Side-chain choices for a minibinder against RecX

How does a small protein cover a surface where charged, polar and greasy side chains lie close together? This mostly helical site on the regulatory protein RecX from Flavobacteriia poses that problem, since a binder displaces water from all of them at once.

The target sequence is: MKDVFTIKEAIQKIEHYCAYQERCHQEVEQKLRNMKMDSDEIDHIIAHLINENFLNEERFACSFARGKHRIKHWGKIRITNELKFRGINQTLINIALKEISQEEYYSTFDTLANRNWESIMEKNALKKRKKFCDFMLRRGFESNLIYDKVCELENNNTK

The starting binder, 70 residues long, is: SPSEEQDAEDEALLESLLENDPAFADFARRLARKDAAQGGPVQIYIFLKRLAGLYARGLDLSKYLEGEDD

The two are predicted to dock like this:
């Protein structure tokens, strides 16, 4: 394991890191800090990566939103909070969320909600409701959607 | 938070240079024209925040305009 990298070696490794998948600035900076680059070297390398189109936070944000929603079934609240945690500004978050159509979003919500509701093996109605709401809230769906869905699901249950 | 304070400082520096440094303002205009096909206004703004810091530390930014004259 090499403990010290020249700036040229760091650039080579970080270009490969970015080419493998979309990256945000925060994770590239952390990778460079782990290679013992100082703040001036990091600024220089980031500028290089942006200039050469290895690094683009808009591409990252859009890929993140699409992937997390389509593969992990995250709601917009969780996608937003995770992008904020990664230092993505609100304007880019708004752009990224537009990658998910309203029709696609509600279809994913309904499918996930119905599946989760049917999987809960809880006879107590209040406990079942709490388990369902906790799950859907953790996935990042809006509380008004969840509460409306609970009303629908509970009305469909028979004695 | 330290990250939000640093970003605010970077943004203030960029805005000050755009307003008060004609050479940097010209560089920024030319960069935005050169890079328009690669990213939107937000991406260019993010890039310029990083470049403003380098410029303020005295680094030559001319390499970021290479290819414009072709």
């Amino acid at each position: 394991m090499k403990d010290v990298f020249t700036i040229k070696e760091a650039i080579q490794k970080i270009e490969h890191y970015c080419a493998y998948q979309e990256r945000c600035h925060q994770e590239v900076e952390q990778k460079l800090r782990n290679m013992k680059m100082d703040s001036d070297e990091i600024d220089h390398i980031i500028a290089h990566l942006i200039n050469e189109n290895f690094l683009n936070e808009e591409r990252f944000a859009c890929s993140f939103a699409r992937g997390k929603h389509r593969i992990k079934h995250w709601g917009k609240i969780r996608i937003t909070n995770e992008l904020k945690f990664r230092g993505i500004n609100q304007t880019l978050i708004n752009i990224a969320l537009k990658e998910i159509s309203q029709e696609e979003y509600y279809s994913t919500f309904d499918t996930l909600a119905n599946r989760n509701w049917e999987s809960i093996m809880e006879k107590n109605a209040l406990k079942k409701r709490k388990k369902f709401c906790d799950f859907m809230l953790r996935r990042g769906f809006e509380s008004n959607l969840i509460y409306d869905k609970v009303c629908e699901l509970e009305n469909n249950n028979t004695k | 938070s330290p990250s939000e304070e640093q970003d605010a400082e970077d943004e203030a520096l960029l805005e000050s240079l755009l307003e008060n440094d004609p050479a940097f303002a010209d560089f920024a205009r030319r960069l935005a024209r050169k890079d328009a096909a690669q990213g939107g206004p937000v991406q260019i703004y993010i890039f310029l925040k990083r470049l403003a810091g380098l410029y303020a530390r005295g680094l030559d930014l001319s390499k970021y305009l290479e290819g414009e004259d072709d």

At the start, the binder's third helix runs from the target's acidic Asp40 and Asp43, past its Ile46, Ala47, Ile50 and Asn51, toward its Leu92. Nothing here is measured in a lab: a computational model supplies every structure and outcome. Each variant is made from, and compared with, the best design so far, called the incumbent.

1. What does Tyr64Asp do in the binder's tail loop? The variant is less likely to bind, by the model. Tyrosine rests against target Ala47 and Asn51, whereas with aspartate the model cannot place the binder reliably. A short, charged side chain is probably a poor substitute for the ring.

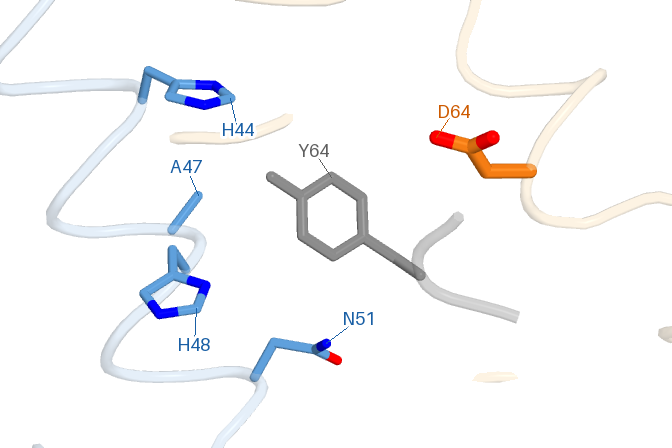
Tyr64Asp is laid onto the earlier design's pose near target His44, Ala47, His48 and Asn51, with the old side chain gray, the new one orange and the target's residues blue. Each close-up shows one of several predicted models, with close polar atoms joined by dashes; some don't hold up in repeat predictions, and the text doesn't count them.

2. How does Asp35Lys fare in the second helix? The model finds it more likely to bind, and it becomes the incumbent. Aspartate has no lasting partner, while lysine lies against target Asn51 and hydrogen-bonds to its backbone and side chain. These bonds may contribute, as may removing a negative charge near an acidic site.

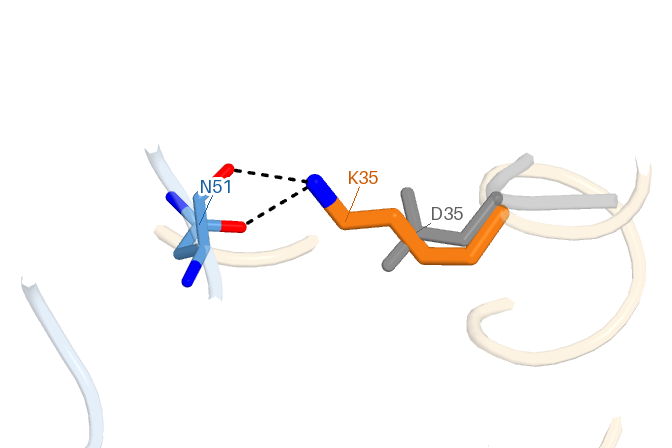
Asp35Lys is shown with target Asn51.

3. What follows from Arg50Val in the third helix? Binding becomes far more likely, by the model, and valine is carried forward. Arginine hydrogen-bonds to target His25, forms salt bridges with Glu29 and Asp43, and leans on Asp43 and Ile46. Valine simply sits against target Ile46 and Ala47, and binder Gln43 gains a hydrogen bond to the backbone of target Glu57. A compact nonpolar group apparently seats the helix better than a long charged one, despite the polar contacts given up.

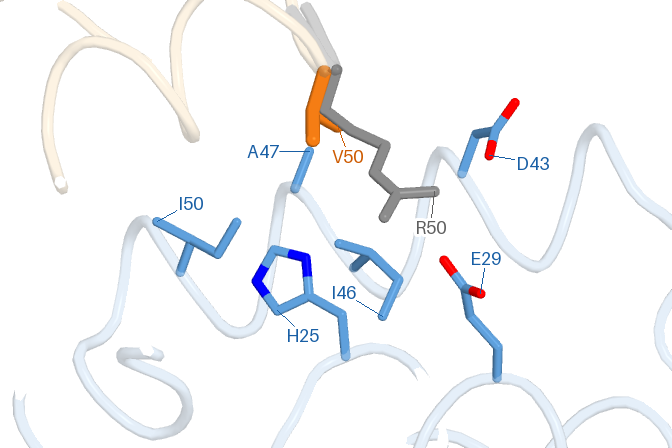
Arg50Val appears among target His25, Glu29, Asp43, Ile46, Ala47 and Ile50.

4. What does Lys35Tyr do in the second helix? It leaves the design less likely to bind, by the model. Lysine's hydrogen bonds to target Asn51 give way to packing and a backbone hydrogen bond at target Ile50. The ring's new contacts seem not to repay the loss of lysine.

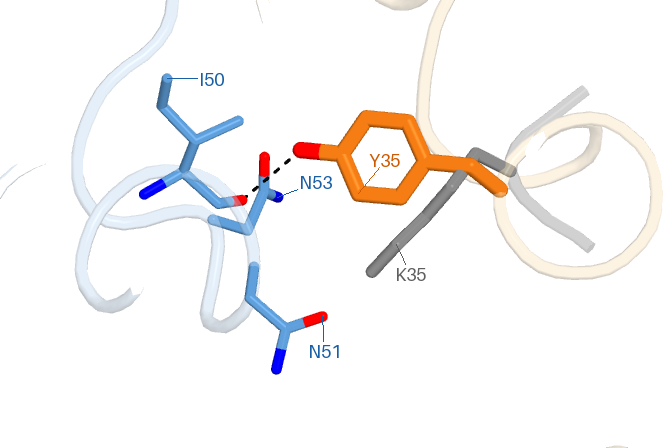
Lys35Tyr is drawn with target Ile50, Asn51 and Asn53.

5. How does the third helix take Leu54Tyr? By the model, this variant is far less likely to bind. Leucine fits against target Asp43 and His44, but tyrosine yields no dependable bound arrangement. The larger, stiffer side chain may crowd the facing helices.

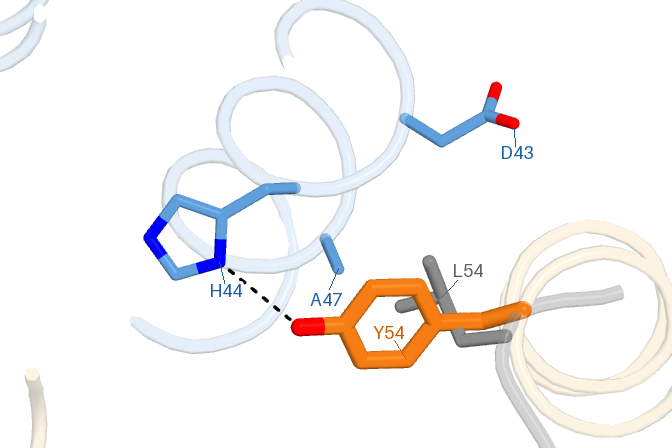
Leu54Tyr is shown near target Asp43, His44 and Ala47.

6. What about Phe47Leu, on the same helix? The model rates it less likely to bind. Both side chains touch target Ala47, Ile50 and Asn51. Binder Gln43 shifts its hydrogen bond from the backbone of target Glu57 to that of Leu55 and meets target Ile50, while binder Val50 reaches target Asp43. The broad aromatic ring probably covers the same patch more fully than leucine can.

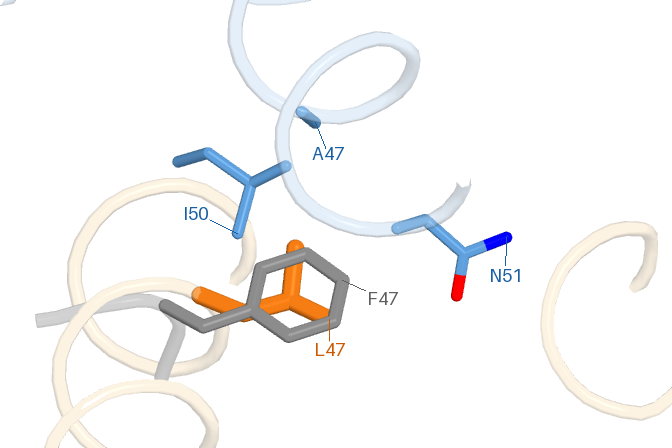
Phe47Leu appears with target Ala47, Ile50 and Asn51.

7. What happens with Arg57Gln, toward the end of the third helix? Binding is far less likely, by the model. Arginine's salt bridges to target Asp40 and Asp43 are exchanged for a hydrogen bond to Asp40. In this incumbent, the acidic pair seems to depend on Arg57 for a positive partner.

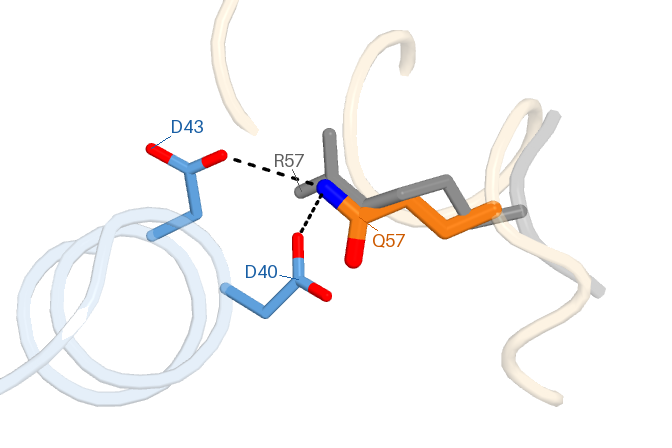
Arg57Gln is drawn beside target Asp40 and Asp43.

8. Where does Ile46Lys, in the binder's third helix, leave the design? It is far less likely to bind, by the model. Isoleucine touches target Leu92, whereas lysine lies along target Glu57 and forms a salt bridge with it. Binder Gln43 moves its backbone bond from target Glu57 to Leu55, and binder Val42 meets target Thr91. Lost nonpolar packing and the shifted glutamine may outweigh the new charge pair.

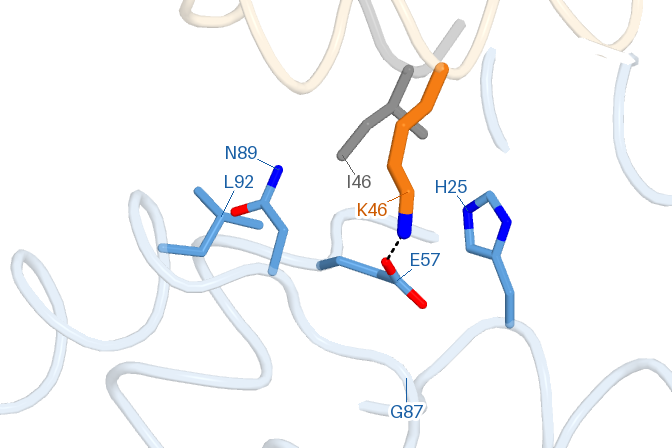
Ile46Lys is shown among target His25, Glu57, Gly87, Asn89 and Leu92.

9. How does Lys35Ser compare in the second helix? The model judges it less likely to bind. Lysine's hydrogen bonds to target Asn51 disappear, and serine finds no stable contact. The lost bonds may matter in this incumbent, though serine is also generally a weaker helix former.

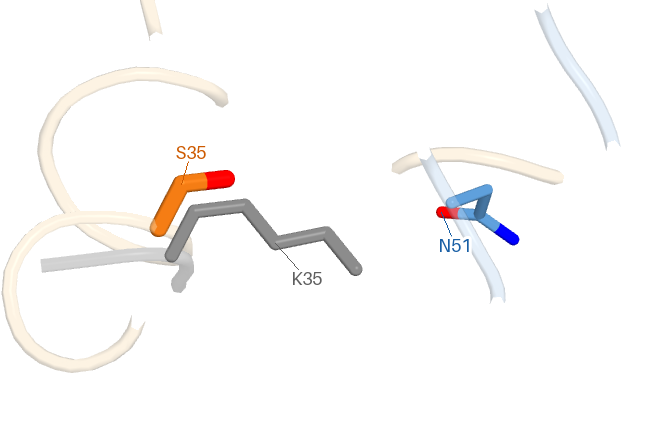
Lys35Ser appears beside target Asn51.

10. What is the effect of Gly53Lys in the third helix? The variant is more likely to bind, by the model, and takes over as incumbent. Glycine makes no consistent contact, while lysine lies against target Asp43 and forms a salt bridge with it. Binder Val50 now touches that aspartate too. Charge pairing plausibly helps, and replacing glycine may also steady the helix.

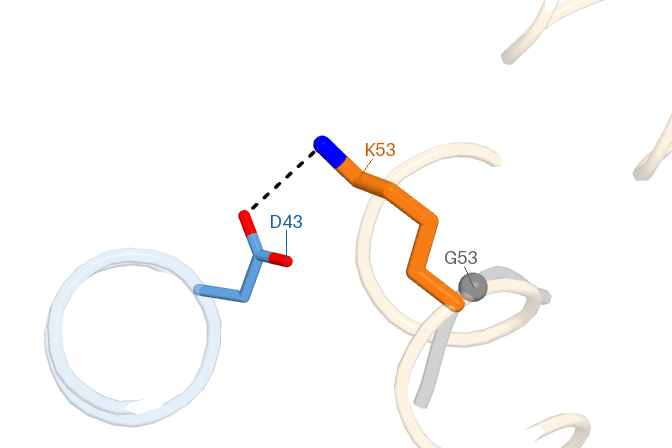
Gly53Lys is drawn with target Asp43.

11. What does Gly39Met do in the loop before the third helix? It makes binding more likely, by the model, and is kept. Where glycine has no regular partner, methionine reaches target Ile50, and binder Gln43 adds a hydrogen bond to the backbone of target Glu58. The flexible nonpolar chain probably extends the cover over the greasy patch.

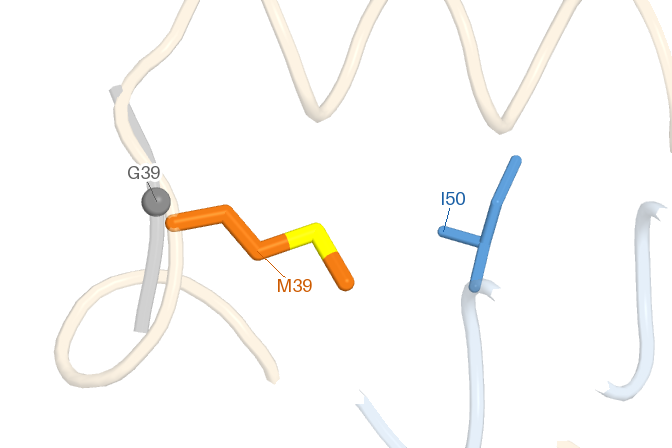
Gly39Met is shown with target Ile50.

12. How does Lys35Asn fare in the second helix? The model finds it about as likely to bind, so lysine stays. Asparagine loses the hydrogen bonds to target Asn51 and gains nothing lasting. Serine lost the same bonds in an earlier incumbent and did worse, so contacts alone do not explain this position.

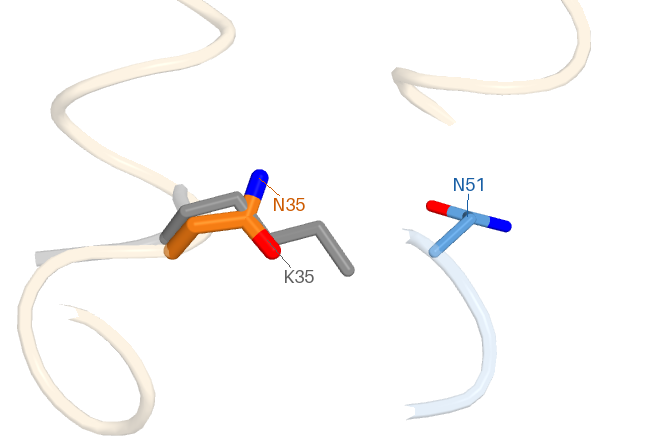
Lys35Asn appears near target Asn51.

13. What comes of Arg57Lys in the third helix? The modelled likelihood of binding is essentially unchanged, and arginine remains. Lysine keeps the packing and salt bridge at target Asp40 but drops the bridge to Asp43. Binder Lys53, which pairs with that aspartate, may make the loss tolerable.

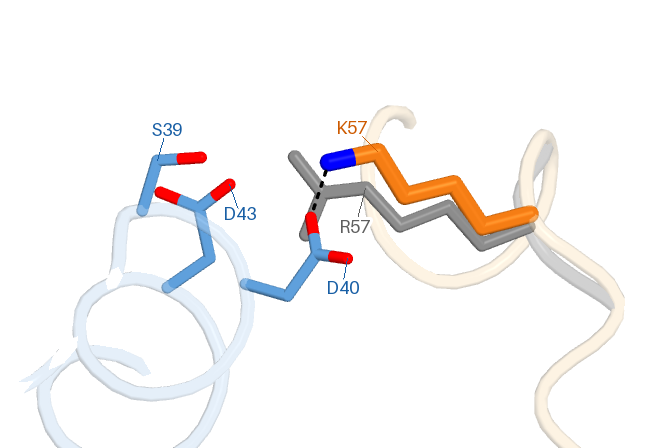
Arg57Lys is drawn with target Ser39, Asp40 and Asp43.

14. What about Leu59Phe, in the loop after the third helix? It is about as likely to bind, by the model, and is not kept. Leucine only grazes target His44, while phenylalanine rests on His44 and Asp40. Binder Lys53, however, loses its packing against target Asp43, so gain and loss may cancel.

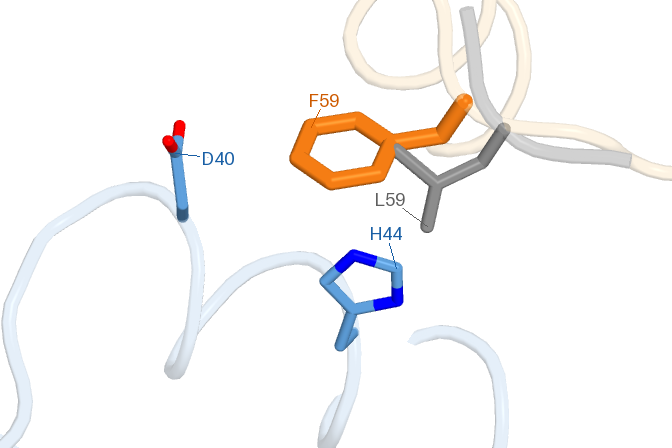
Leu59Phe is shown beside target Asp40 and His44.

15. How does the third helix take Phe47Asp? By the model, binding is far less likely. Of the ring's target partners, Ala47, Ile50 and Asn51, aspartate retains only Ile50. Binder Met39 loses its own contact there, binder Lys35 moves from target Asn51 to Ile50, and binder Lys34 bonds to Asn51 instead. A charge on this largely nonpolar patch probably costs packing and unsettles its neighbors.

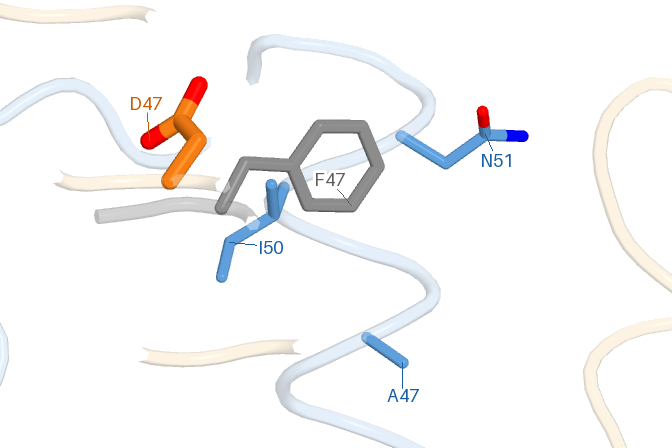
Phe47Asp appears with target Ala47, Ile50 and Asn51.

16. What does Arg57Asn do on the same helix? The model sees no real change in how likely it is to bind, and the incumbent stands. A hydrogen bond to target Asp40 replaces arginine's packing there and its salt bridges to Asp40 and Asp43. Glutamine made a similar exchange at great cost before binder Lys53 was present. That lysine may now supply the needed charge, though both the replacement and the incumbent differ between those variants.

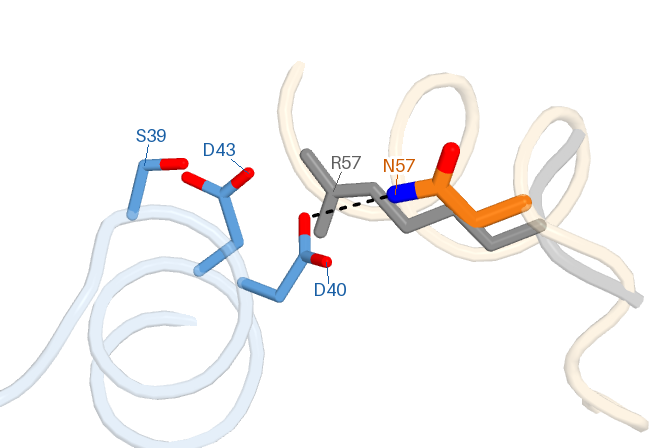
Arg57Asn is drawn near target Ser39, Asp40 and Asp43.

17. What follows from Gly40Asn in the loop before the third helix? The variant is less likely to bind, by the model. Glycine just brushes target Glu58, and asparagine hydrogen-bonds to it. Binder Gln43 loses its bonds to the backbone of target Glu57 and Glu58 and trades packing on target Asn56 for a hydrogen bond, while binder Val42 meets target Thr91. Disturbing the glutamine may cost more than the new contacts return.

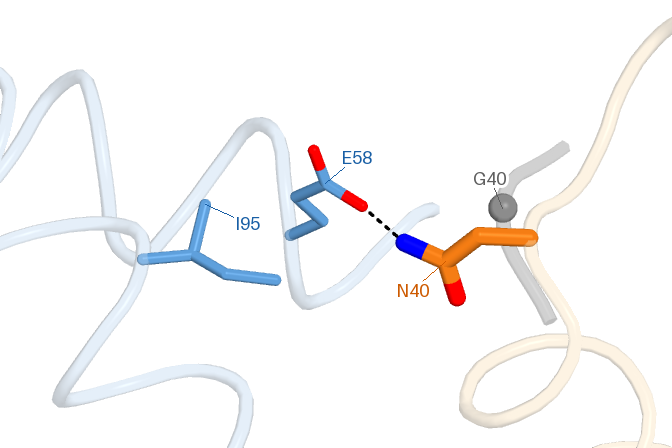
Gly40Asn is shown with target Glu58 and Ile95.

The best design overall carries Asp35Lys + Gly39Met + Arg50Val + Gly53Lys. By the model, it is far more likely to bind than the start, and its interface is predicted with confidence.

Its sequence is: SPSEEQDAEDEALLESLLENDPAFADFARRLARKKAAQMGPVQIYIFLKVLAKLYARGLDLSKYLEGEDD

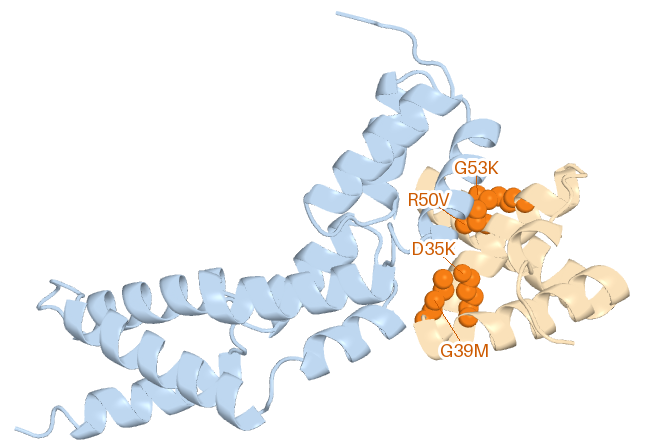
The whole final complex is shown with the target pale blue, the binder pale orange and the side chains that differ from the start as orange spheres.

The predictions favor a closely fitted nonpolar center on the binder's third helix: aromatic Phe47 over target Ala47, Ile50 and Asn51, compact Val50 against target Ile46 and Ala47, and Leu54 beside target Asp43 and His44. Binder Met39 and Tyr64 extend this cover from the loops, while binder Val42 and Ile46 offer nonpolar side chains toward target Leu92.

Around that center, they favor positive charge facing target Asp40 and Asp43, supplied by binder Lys53 and Arg57. With Lys53 present, position 57 also accepts lysine or asparagine. Binder position 35 does about equally well with lysine or asparagine, and Gly40 appears to leave Gln43 free to bond to the target backbone at Glu57 and Glu58. The predictions argue against lysine at binder position 46, aspartate at 35, 47 or 64, arginine at 50 and tyrosine at 54, and more broadly against gaining a polar contact at the expense of the central fit.